Side-chain edits to a nanobody against a bacterial acyl carrier protein

The target is an acyl carrier protein from Micromonospora echinofusca.

Target sequence: MTGAAEGAEDSHQRILVALVRARGFPQADGDDDLLALGLTSLDLLQLGADIEKEFGVPVDLGVLLAAPSIDSLAGVLRGGAQDEAAAT

Starting nanobody, numbered sequentially along its chain: QVQLQESGGGLVQAGGSLRLSCAASGSTSSIEAMGWYRQAPGKQRELVAHSLSDGRLFYADSVKGRFTISRDNAKNTVYLQMNSLKPEDTAVYYCNALRWVGPDQLERYWGQGTQVTVSS

Computed backbone of the complex, before any changes:
């Protein structure tokens, strides 16, 4: 039984769920897909601004679209965007 | 309104390589993004790699440097080159597409999945 590795990511995941709920989706849970919950592109832009304010990192629509669930957003935010074409 | 067809999965030894392909058909002119996700038994589906129409790419930390996503927009096909495979990469891999279905609305489509098994 190991509980040592979950701290910051669990906290981020709970905060992300709370931000989604605050946008008018009170039934949102960590395994939910933002698009399946019904967030529009405007909702996603507003959520991104909330996340940026909370976590201090830039968040745009593309970052939110890359995550298949709210829980997975923490990983996408940490990993950031990478442009393969620009690497040459 | 979008159909996704994956191919290229299979059994491979650790350290080996596979290349997955996924072709989109149907209402493909409004596709915003295509990508790959995976799901191991008892786990949630997770991002592997995602390609947006503006050229940005996203990778899971666990696959960076080993996997490469690429896209042929003329064919509406996305590829995943998987190198240096590990047993931890064993999962069903799903192709994903995001499509504009209204001025503010995106819809997510999934393929049937293709099994990748990495033996030690």
């Amino acid at each position: 039984m190991t509980g040592a590795a979950e701290g910051a990511e669990d906290s981020h995941q709970r905060i992300l769920v709370a931000l989604v709920r605050a946008r008018g989706f009170p039934q949102a849970d960590g395994d939910d897909d933002l698009l399946a919950l019904g967030l529009t592109s405007l909702d996603l832009l507003q959520l991104g601004a909330d996340i940026e304010k909370e976590f201090g990192v830039p968040v745009d629509l593309g970052v939110l679209l890359a995550a298949p669930s709210i829980d997975s957003l923490a990983g996408v935010l940490r990993g950031g965007a990478q442009d393969e074409a620009a690497a040459t | 309104q979008v159909q996704l067809q994956e191919s290229g999965g299979g059994l491979v030894q650790a350290g080996g390589s596979l290349r997955l392909s996924c072709a989109a058909s149907g209402s493909t002119s409004s596709i915003e993004a295509m990508g790959w996700y995976r799901q191991a038994p008892g786990k949630q589906r997770e991002l592997v790699a995602h390609s947006l129409s503006d050229g940005r790419l996203f990778y899971a930390d666990s696959v960076k440097g080993r996997f490469t996503i690429s896209r042929d927009n003329a064919k509406n096909t996305v590829y995943l080159q998987m190198n240096s495979l590990k047993p931890e990469d064993t999962a069903v891999y799903y192709c994903n597409a995001l499509r504009w279905v209204g001025p503010d609305q995106l819809e997510r489509y999934w393929g049937q999945g293709t099994q990748v098994t990495v033996s030690s």

Every complex described here is modeled, and every binding outcome is a prediction rather than a measurement.

The aspartate 104 to serine variant is predicted to bind the target less avidly than the incumbent, here the starting design. In the binder's CDR3, Asp104 rests against target Thr40 and hydrogen-bonds to Ser41, partly backbone to backbone. The shorter, neutral serine may give up some of this contact, although the variant cannot be placed reliably.

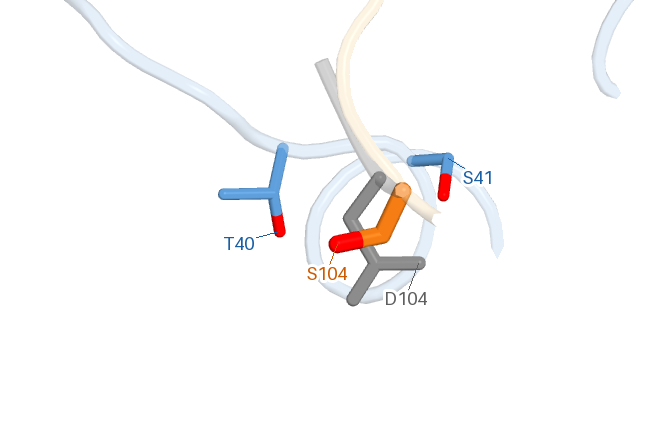
Aspartate 104 to serine near target Thr40 and Ser41, with the old side chain gray, the new one orange and the target's residues blue. These views use one predicted model apiece and draw its polar contacts as dashes; a bond that most other predictions lack is treated as absent in the text.

Under leucine 57 to alanine and phenylalanine 58 to proline, predicted binding is worse. In CDR2, Leu57 only grazes target residues Gln82 to Glu84, while Phe58 lies against target Gly62, Val63 and Gly80. Proline removes the aromatic face and constrains the backbone, but its effect cannot be separated from that of the alanine.

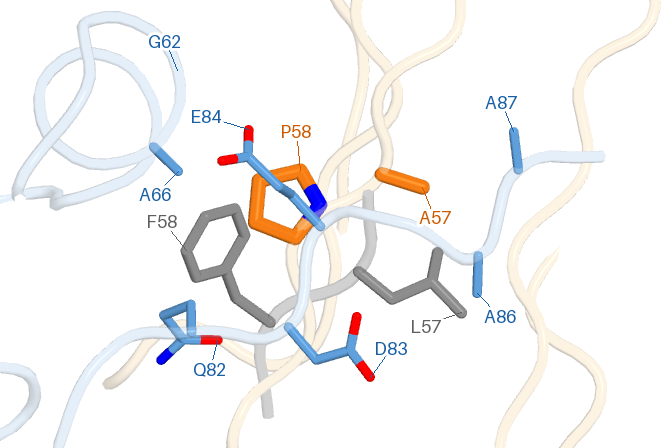
Leucine 57 to alanine and phenylalanine 58 to proline, with target Gly62, Ala66 and Gln82 to Glu84.

Carrying leucine 52 to proline and arginine 108 to phenylalanine, the binder is impaired in predicted binding. Binder Leu52 scarcely reaches target Gly62, whereas Arg108 in CDR3 forms a salt bridge with target Asp33, leans on Leu35 and hydrogen-bonds to the Leu65 backbone. A phenyl ring can supply neither polar interaction, though the proline may also contribute to the loss.

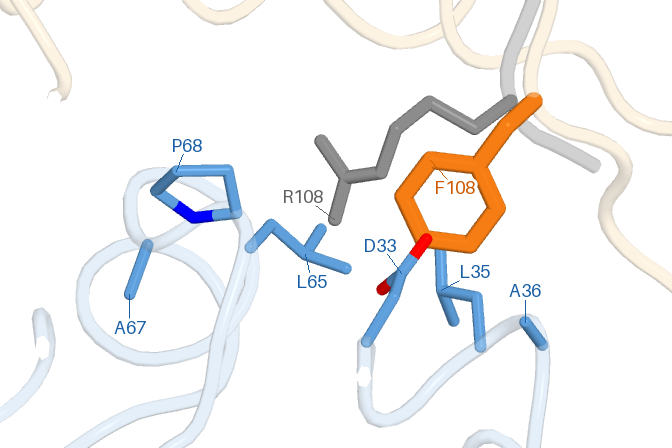
Arginine 108 to phenylalanine, overlaid on the earlier design's pose, with target Asp33, Leu35 and Leu65.

Given leucine 52 to valine, binding is expected to be essentially unaltered. Both side chains merely brush target Gly62, so shortening this CDR2 residue probably sacrifices little. The incumbent keeps its leucine.

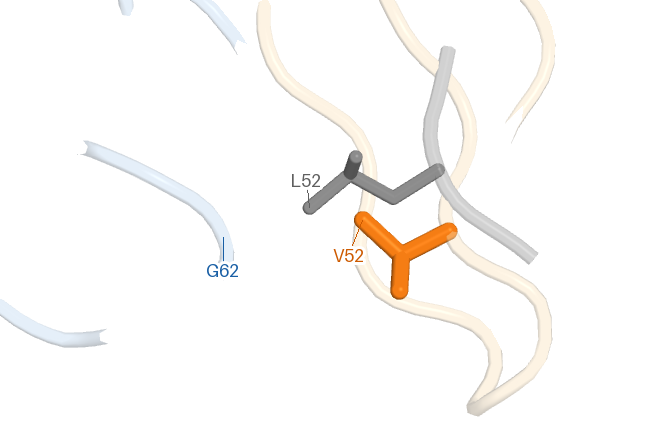
Leucine 52 to valine beside target Gly62.

For aspartate 104 to glutamate, predicted binding is about steady. Glutamate retains the backbone hydrogen bond with target Ser41 but loses the additional bond to that residue and the packing against Thr40. Those two contacts therefore seem dispensable, at least while the charge is preserved. The starting design remains the incumbent.

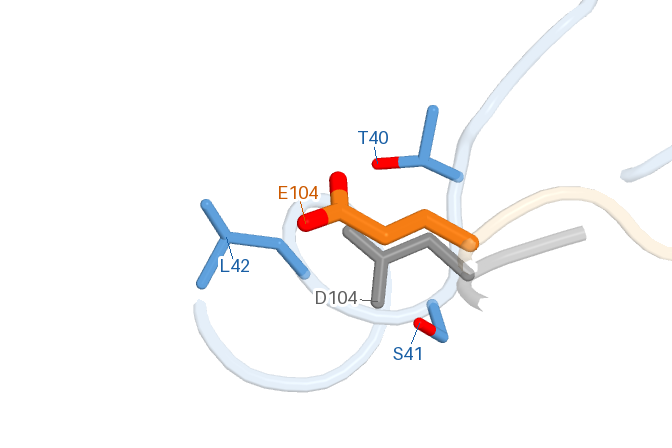
Aspartate 104 to glutamate with target Thr40, Ser41 and Leu42.

The variant with leucine 57 to phenylalanine and leucine 106 to phenylalanine is predicted to bind less avidly than the incumbent. Binder Leu57 is peripheral, but Leu106 in CDR3 sits against Leu35 and Leu65, both in target helices. A rigid ring may fit poorly there, though either edit could be responsible.

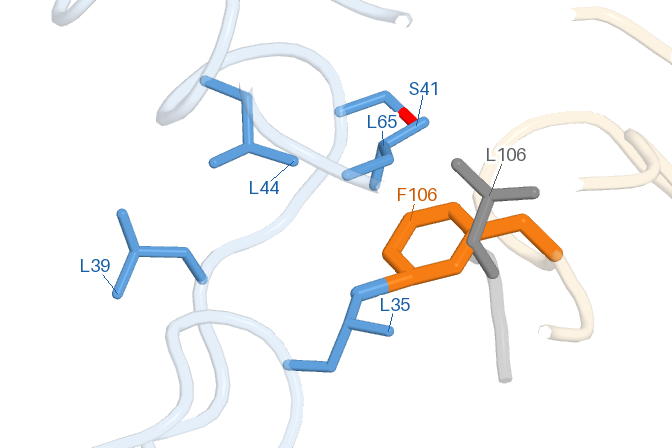
Leucine 106 to phenylalanine among target Leu35, Leu39, Leu44 and Leu65.

Under tyrosine 59 to arginine, predicted binding is better. The CDR2 tyrosine lies against Glu84 in the target's acidic C-terminal tail, and arginine turns that contact into a salt bridge. Charge complementarity plausibly explains the gain, and Arg59 is carried forward in the new incumbent.

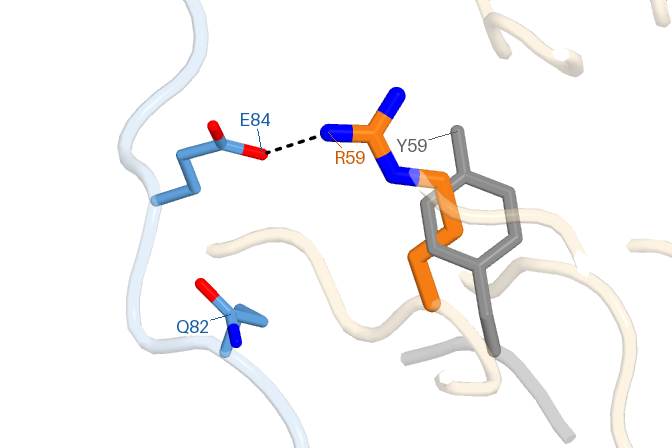
Tyrosine 59 to arginine with target Gln82 and Glu84.

Carrying leucine 106 to isoleucine, the binder is severely impaired in predicted binding relative to this incumbent. The side chain facing target Leu35 and Leu65 keeps its size and hydrophobicity but now branches nearer the backbone. No dependable arrangement of the complex emerges, which suggests that this patch is sensitive to shape.

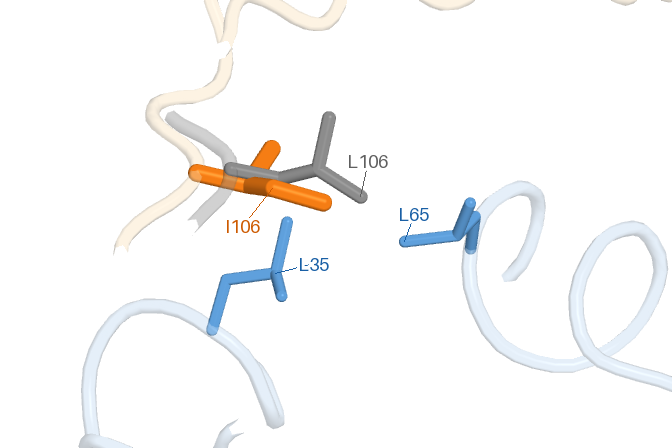
Leucine 106 to isoleucine with target Leu35 and Leu65.

Given arginine 56 to lysine, binding is expected to be greatly diminished. Arg56 in CDR2 forms a salt bridge with target Asp60. Lysine preserves the charge, so the loss may reflect its shorter reach or the absence of arginine's flat guanidinium group, which donates several hydrogen bonds in one plane.

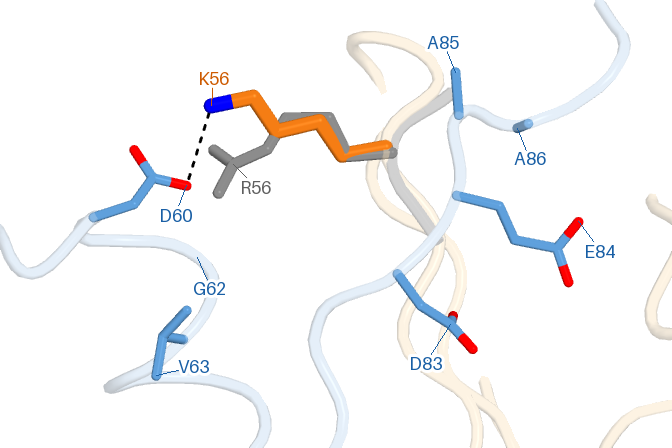
Arginine 56 to lysine near target Asp60, Val63 and Asp83.

For aspartate 104 to serine, now made alongside Arg59, predicted binding is much lower. The incumbent's Asp104 contacts target Thr40 and shares a backbone hydrogen bond with Ser41. Serine could make the same bond, so the contacts do not readily explain so large a loss.

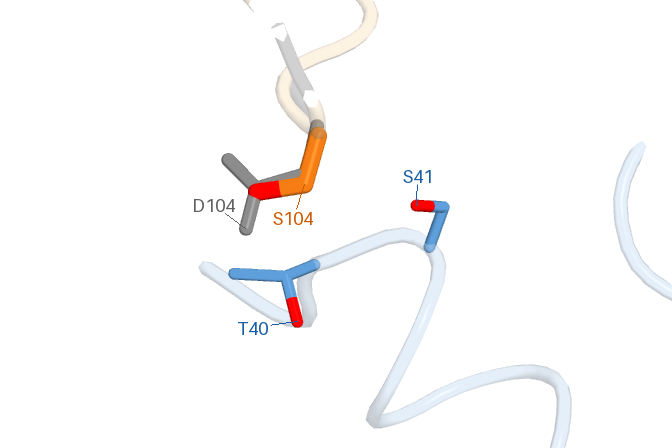
Aspartate 104 to serine beside target Thr40 and Ser41.

The aspartate 104 to asparagine variant is expected to bind far less avidly than the incumbent. Asparagine offers target Thr40 and Ser41 nearly the same shape without the charge. Together with the tolerance of glutamate, this hints that an acid helps in the designs examined so far, although Asp104 has no salt bridge with the target.

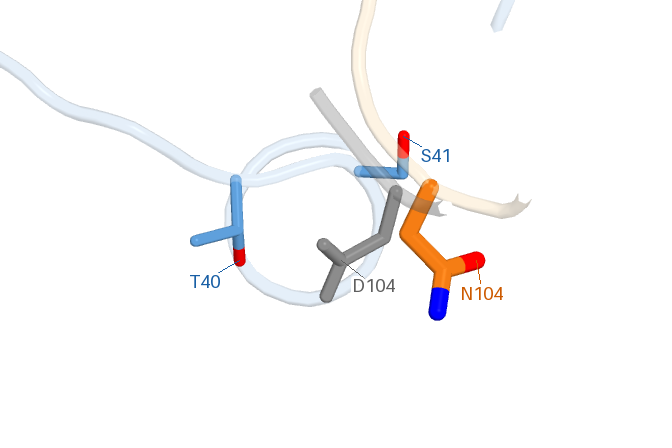
Aspartate 104 to asparagine beside target Thr40 and Ser41.

Under leucine 106 to alanine and arginine 108 to lysine, predicted binding is far worse. Alanine is probably too small to cover target Leu35 and Leu65. Lysine could still pair with target Asp33, but may be unable to bond to the Leu65 and Ala67 backbones at the same time, as the incumbent's arginine does. Each edit's share is unknown.

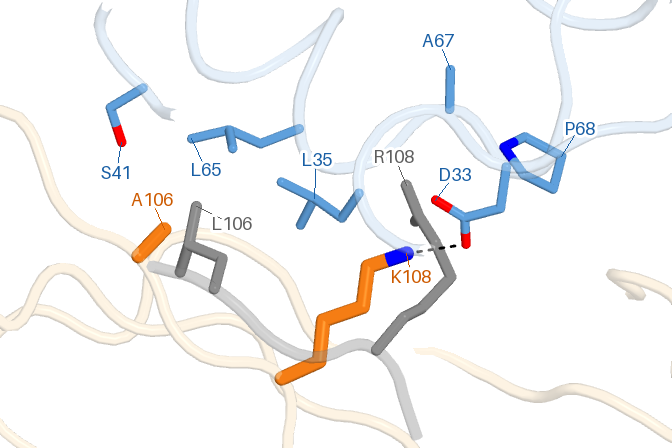
Leucine 106 to alanine and arginine 108 to lysine, with target Asp33, Leu35, Leu65 and Ala67.

Carrying arginine 56 to lysine and aspartate 104 to leucine, the binder is greatly impaired in modeled binding. The lysine, opposite target Asp60, is costly enough alone to account for this. Little can therefore be inferred about placing leucine beside the target's polar Thr40 and Ser41.

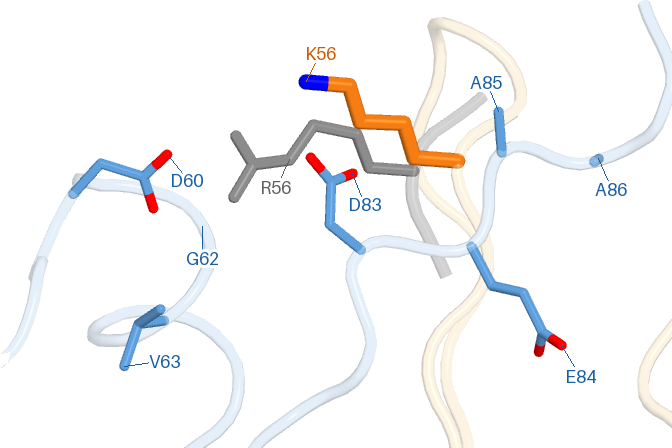
Arginine 56 to lysine, overlaid on the earlier design's pose, with target Asp60, Val63 and Asp83.

Given arginine 56 to tyrosine and tryptophan 100 to tyrosine, binding is expected to be sharply diminished. The first edit removes the charge paired with target Asp60, and the second shrinks the CDR3 ring resting on target Ser41. Either or both could underlie the decline.

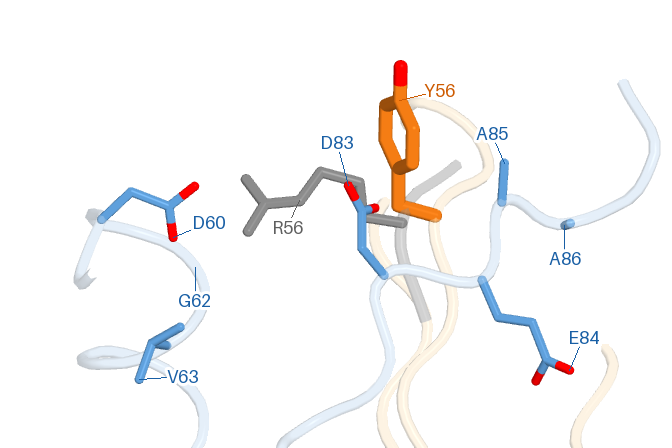
Arginine 56 to tyrosine, overlaid on the earlier design's pose, with target Asp60, Val63 and Asp83.

For leucine 52 to methionine, predicted binding is higher. Where leucine and valine only skim target Gly62, methionine settles against it. Glycine leaves the helix surface exposed, and a longer, flexible side chain seems better able to reach it. Met52 joins Arg59 in the incumbent.

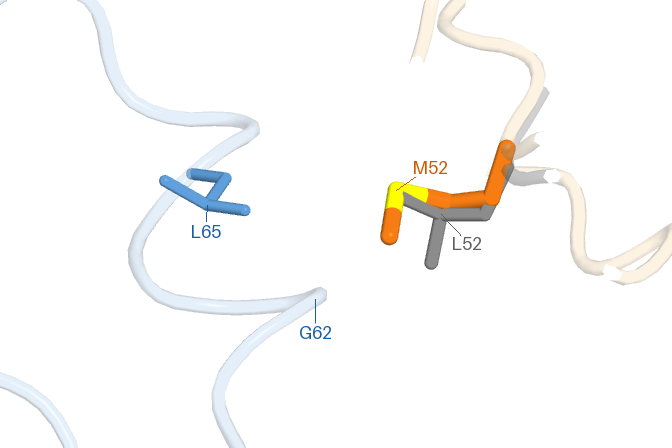
Leucine 52 to methionine with target Gly62 and Leu65.

The variant with arginine 59 to lysine and tryptophan 100 to phenylalanine is predicted to bind much less avidly than the incumbent. There, Arg59 now pairs with target Asp83, and Trp100 still covers target Ser41. Both replacements are smaller relatives of the originals, so lost reach or surface may matter, but neither is tested alone.

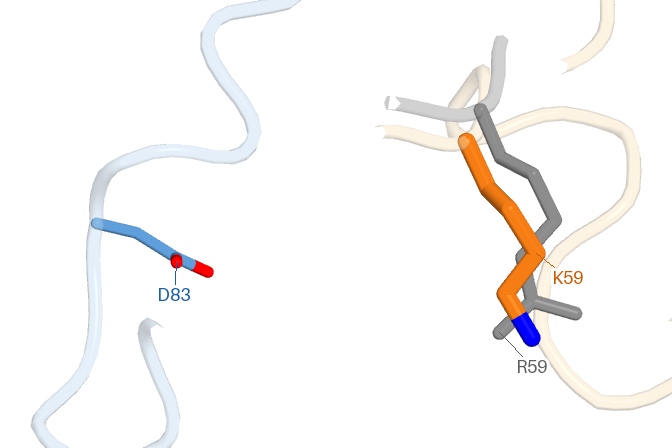
Arginine 59 to lysine beside target Asp83.

Under leucine 106 to phenylalanine alone, predicted binding is far worse. The ring is thus unfavorable without any accompanying edit at binder position 57. As with isoleucine, target Leu35 and Leu65 appear to require leucine's particular shape as well as its hydrophobicity.

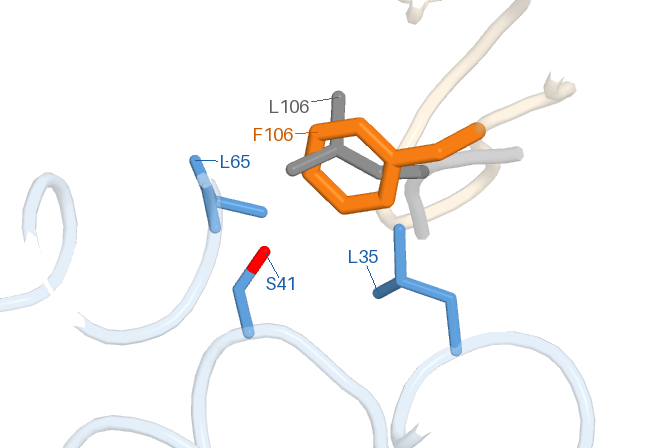
Leucine 106 to phenylalanine with target Leu35, Ser41 and Leu65.

Carrying leucine 98 to isoleucine and aspartate 104 to serine, the binder is improved in predicted binding, and both edits are kept. In CDR3, Leu98 touches only target Leu65, whereas Ile98 also reaches target Leu35. Binder Ser104 keeps the backbone-to-backbone bond with Ser41 but gives up a second bond there and the Thr40 contact. Elsewhere, binder Arg59 loses its salt bridge to target Asp83, and binder Asp61 its contact with target Gly79. Since serine alone is unfavorable in two earlier designs, the added hydrophobic packing is a plausible source of the gain, but neither edit is isolated in the presence of Met52.

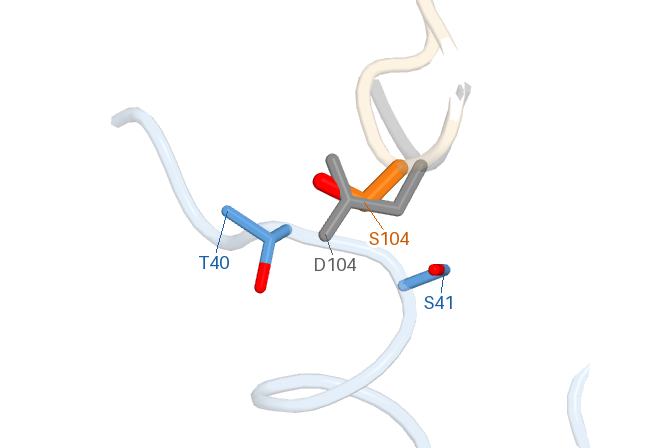
Aspartate 104 to serine with target Thr40 and Ser41.

This variant, combining Met52, Arg59, Ile98 and Ser104, is the best overall. It is predicted to bind far better than the starting design, with moderate confidence in its modeled interface.

Final sequence: QVQLQESGGGLVQAGGSLRLSCAASGSTSSIEAMGWYRQAPGKQRELVAHSMSDGRLFRADSVKGRFTISRDNAKNTVYLQMNSLKPEDTAVYYCNAIRWVGPSQLERYWGQGTQVTVSS

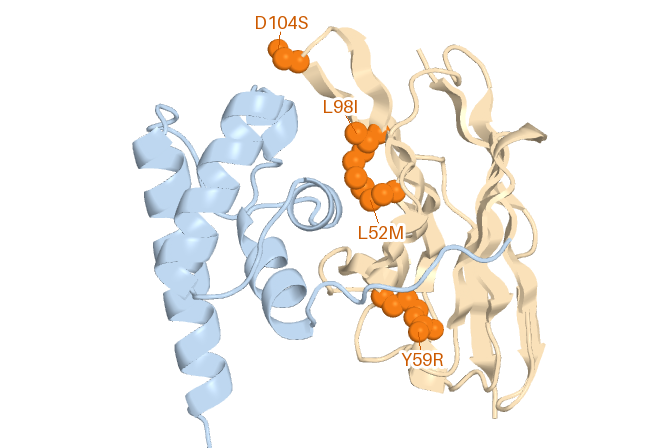
The final complex, with the target pale blue, the binder pale orange and the side chains that differ from the start as orange spheres.

The predictions favor a binder that covers target Leu35 and Leu65 with closely fitting aliphatic side chains, Leu106 and, in the best design, Ile98. They also favor arginine opposite the target's acids: Arg108 at Asp33, and Arg56 at Asp60 and ultimately Asp83. Binder Arg59 helps when introduced near the acidic tail, although its salt bridge does not persist. Binder Met52 and Phe58 cover the target helix around Gly62, and Trp100 rests on target Ser41. The unedited Tyr37, His50 and Trp110 of the binder meet the target around Ala66 and Pro68.

Binder position 104 supplies a backbone hydrogen bond to target Ser41, and its side-chain preference appears to depend on context: an acid is the safer choice, with serine favored only in the design that also has Ile98 and Met52. The predictions argue against isoleucine or phenylalanine at binder position 106, lysine at 56 and asparagine at 104. Less certainly, because the edits come in pairs, they discourage prolines in CDR2, smaller rings at 100 and replacement of Arg108.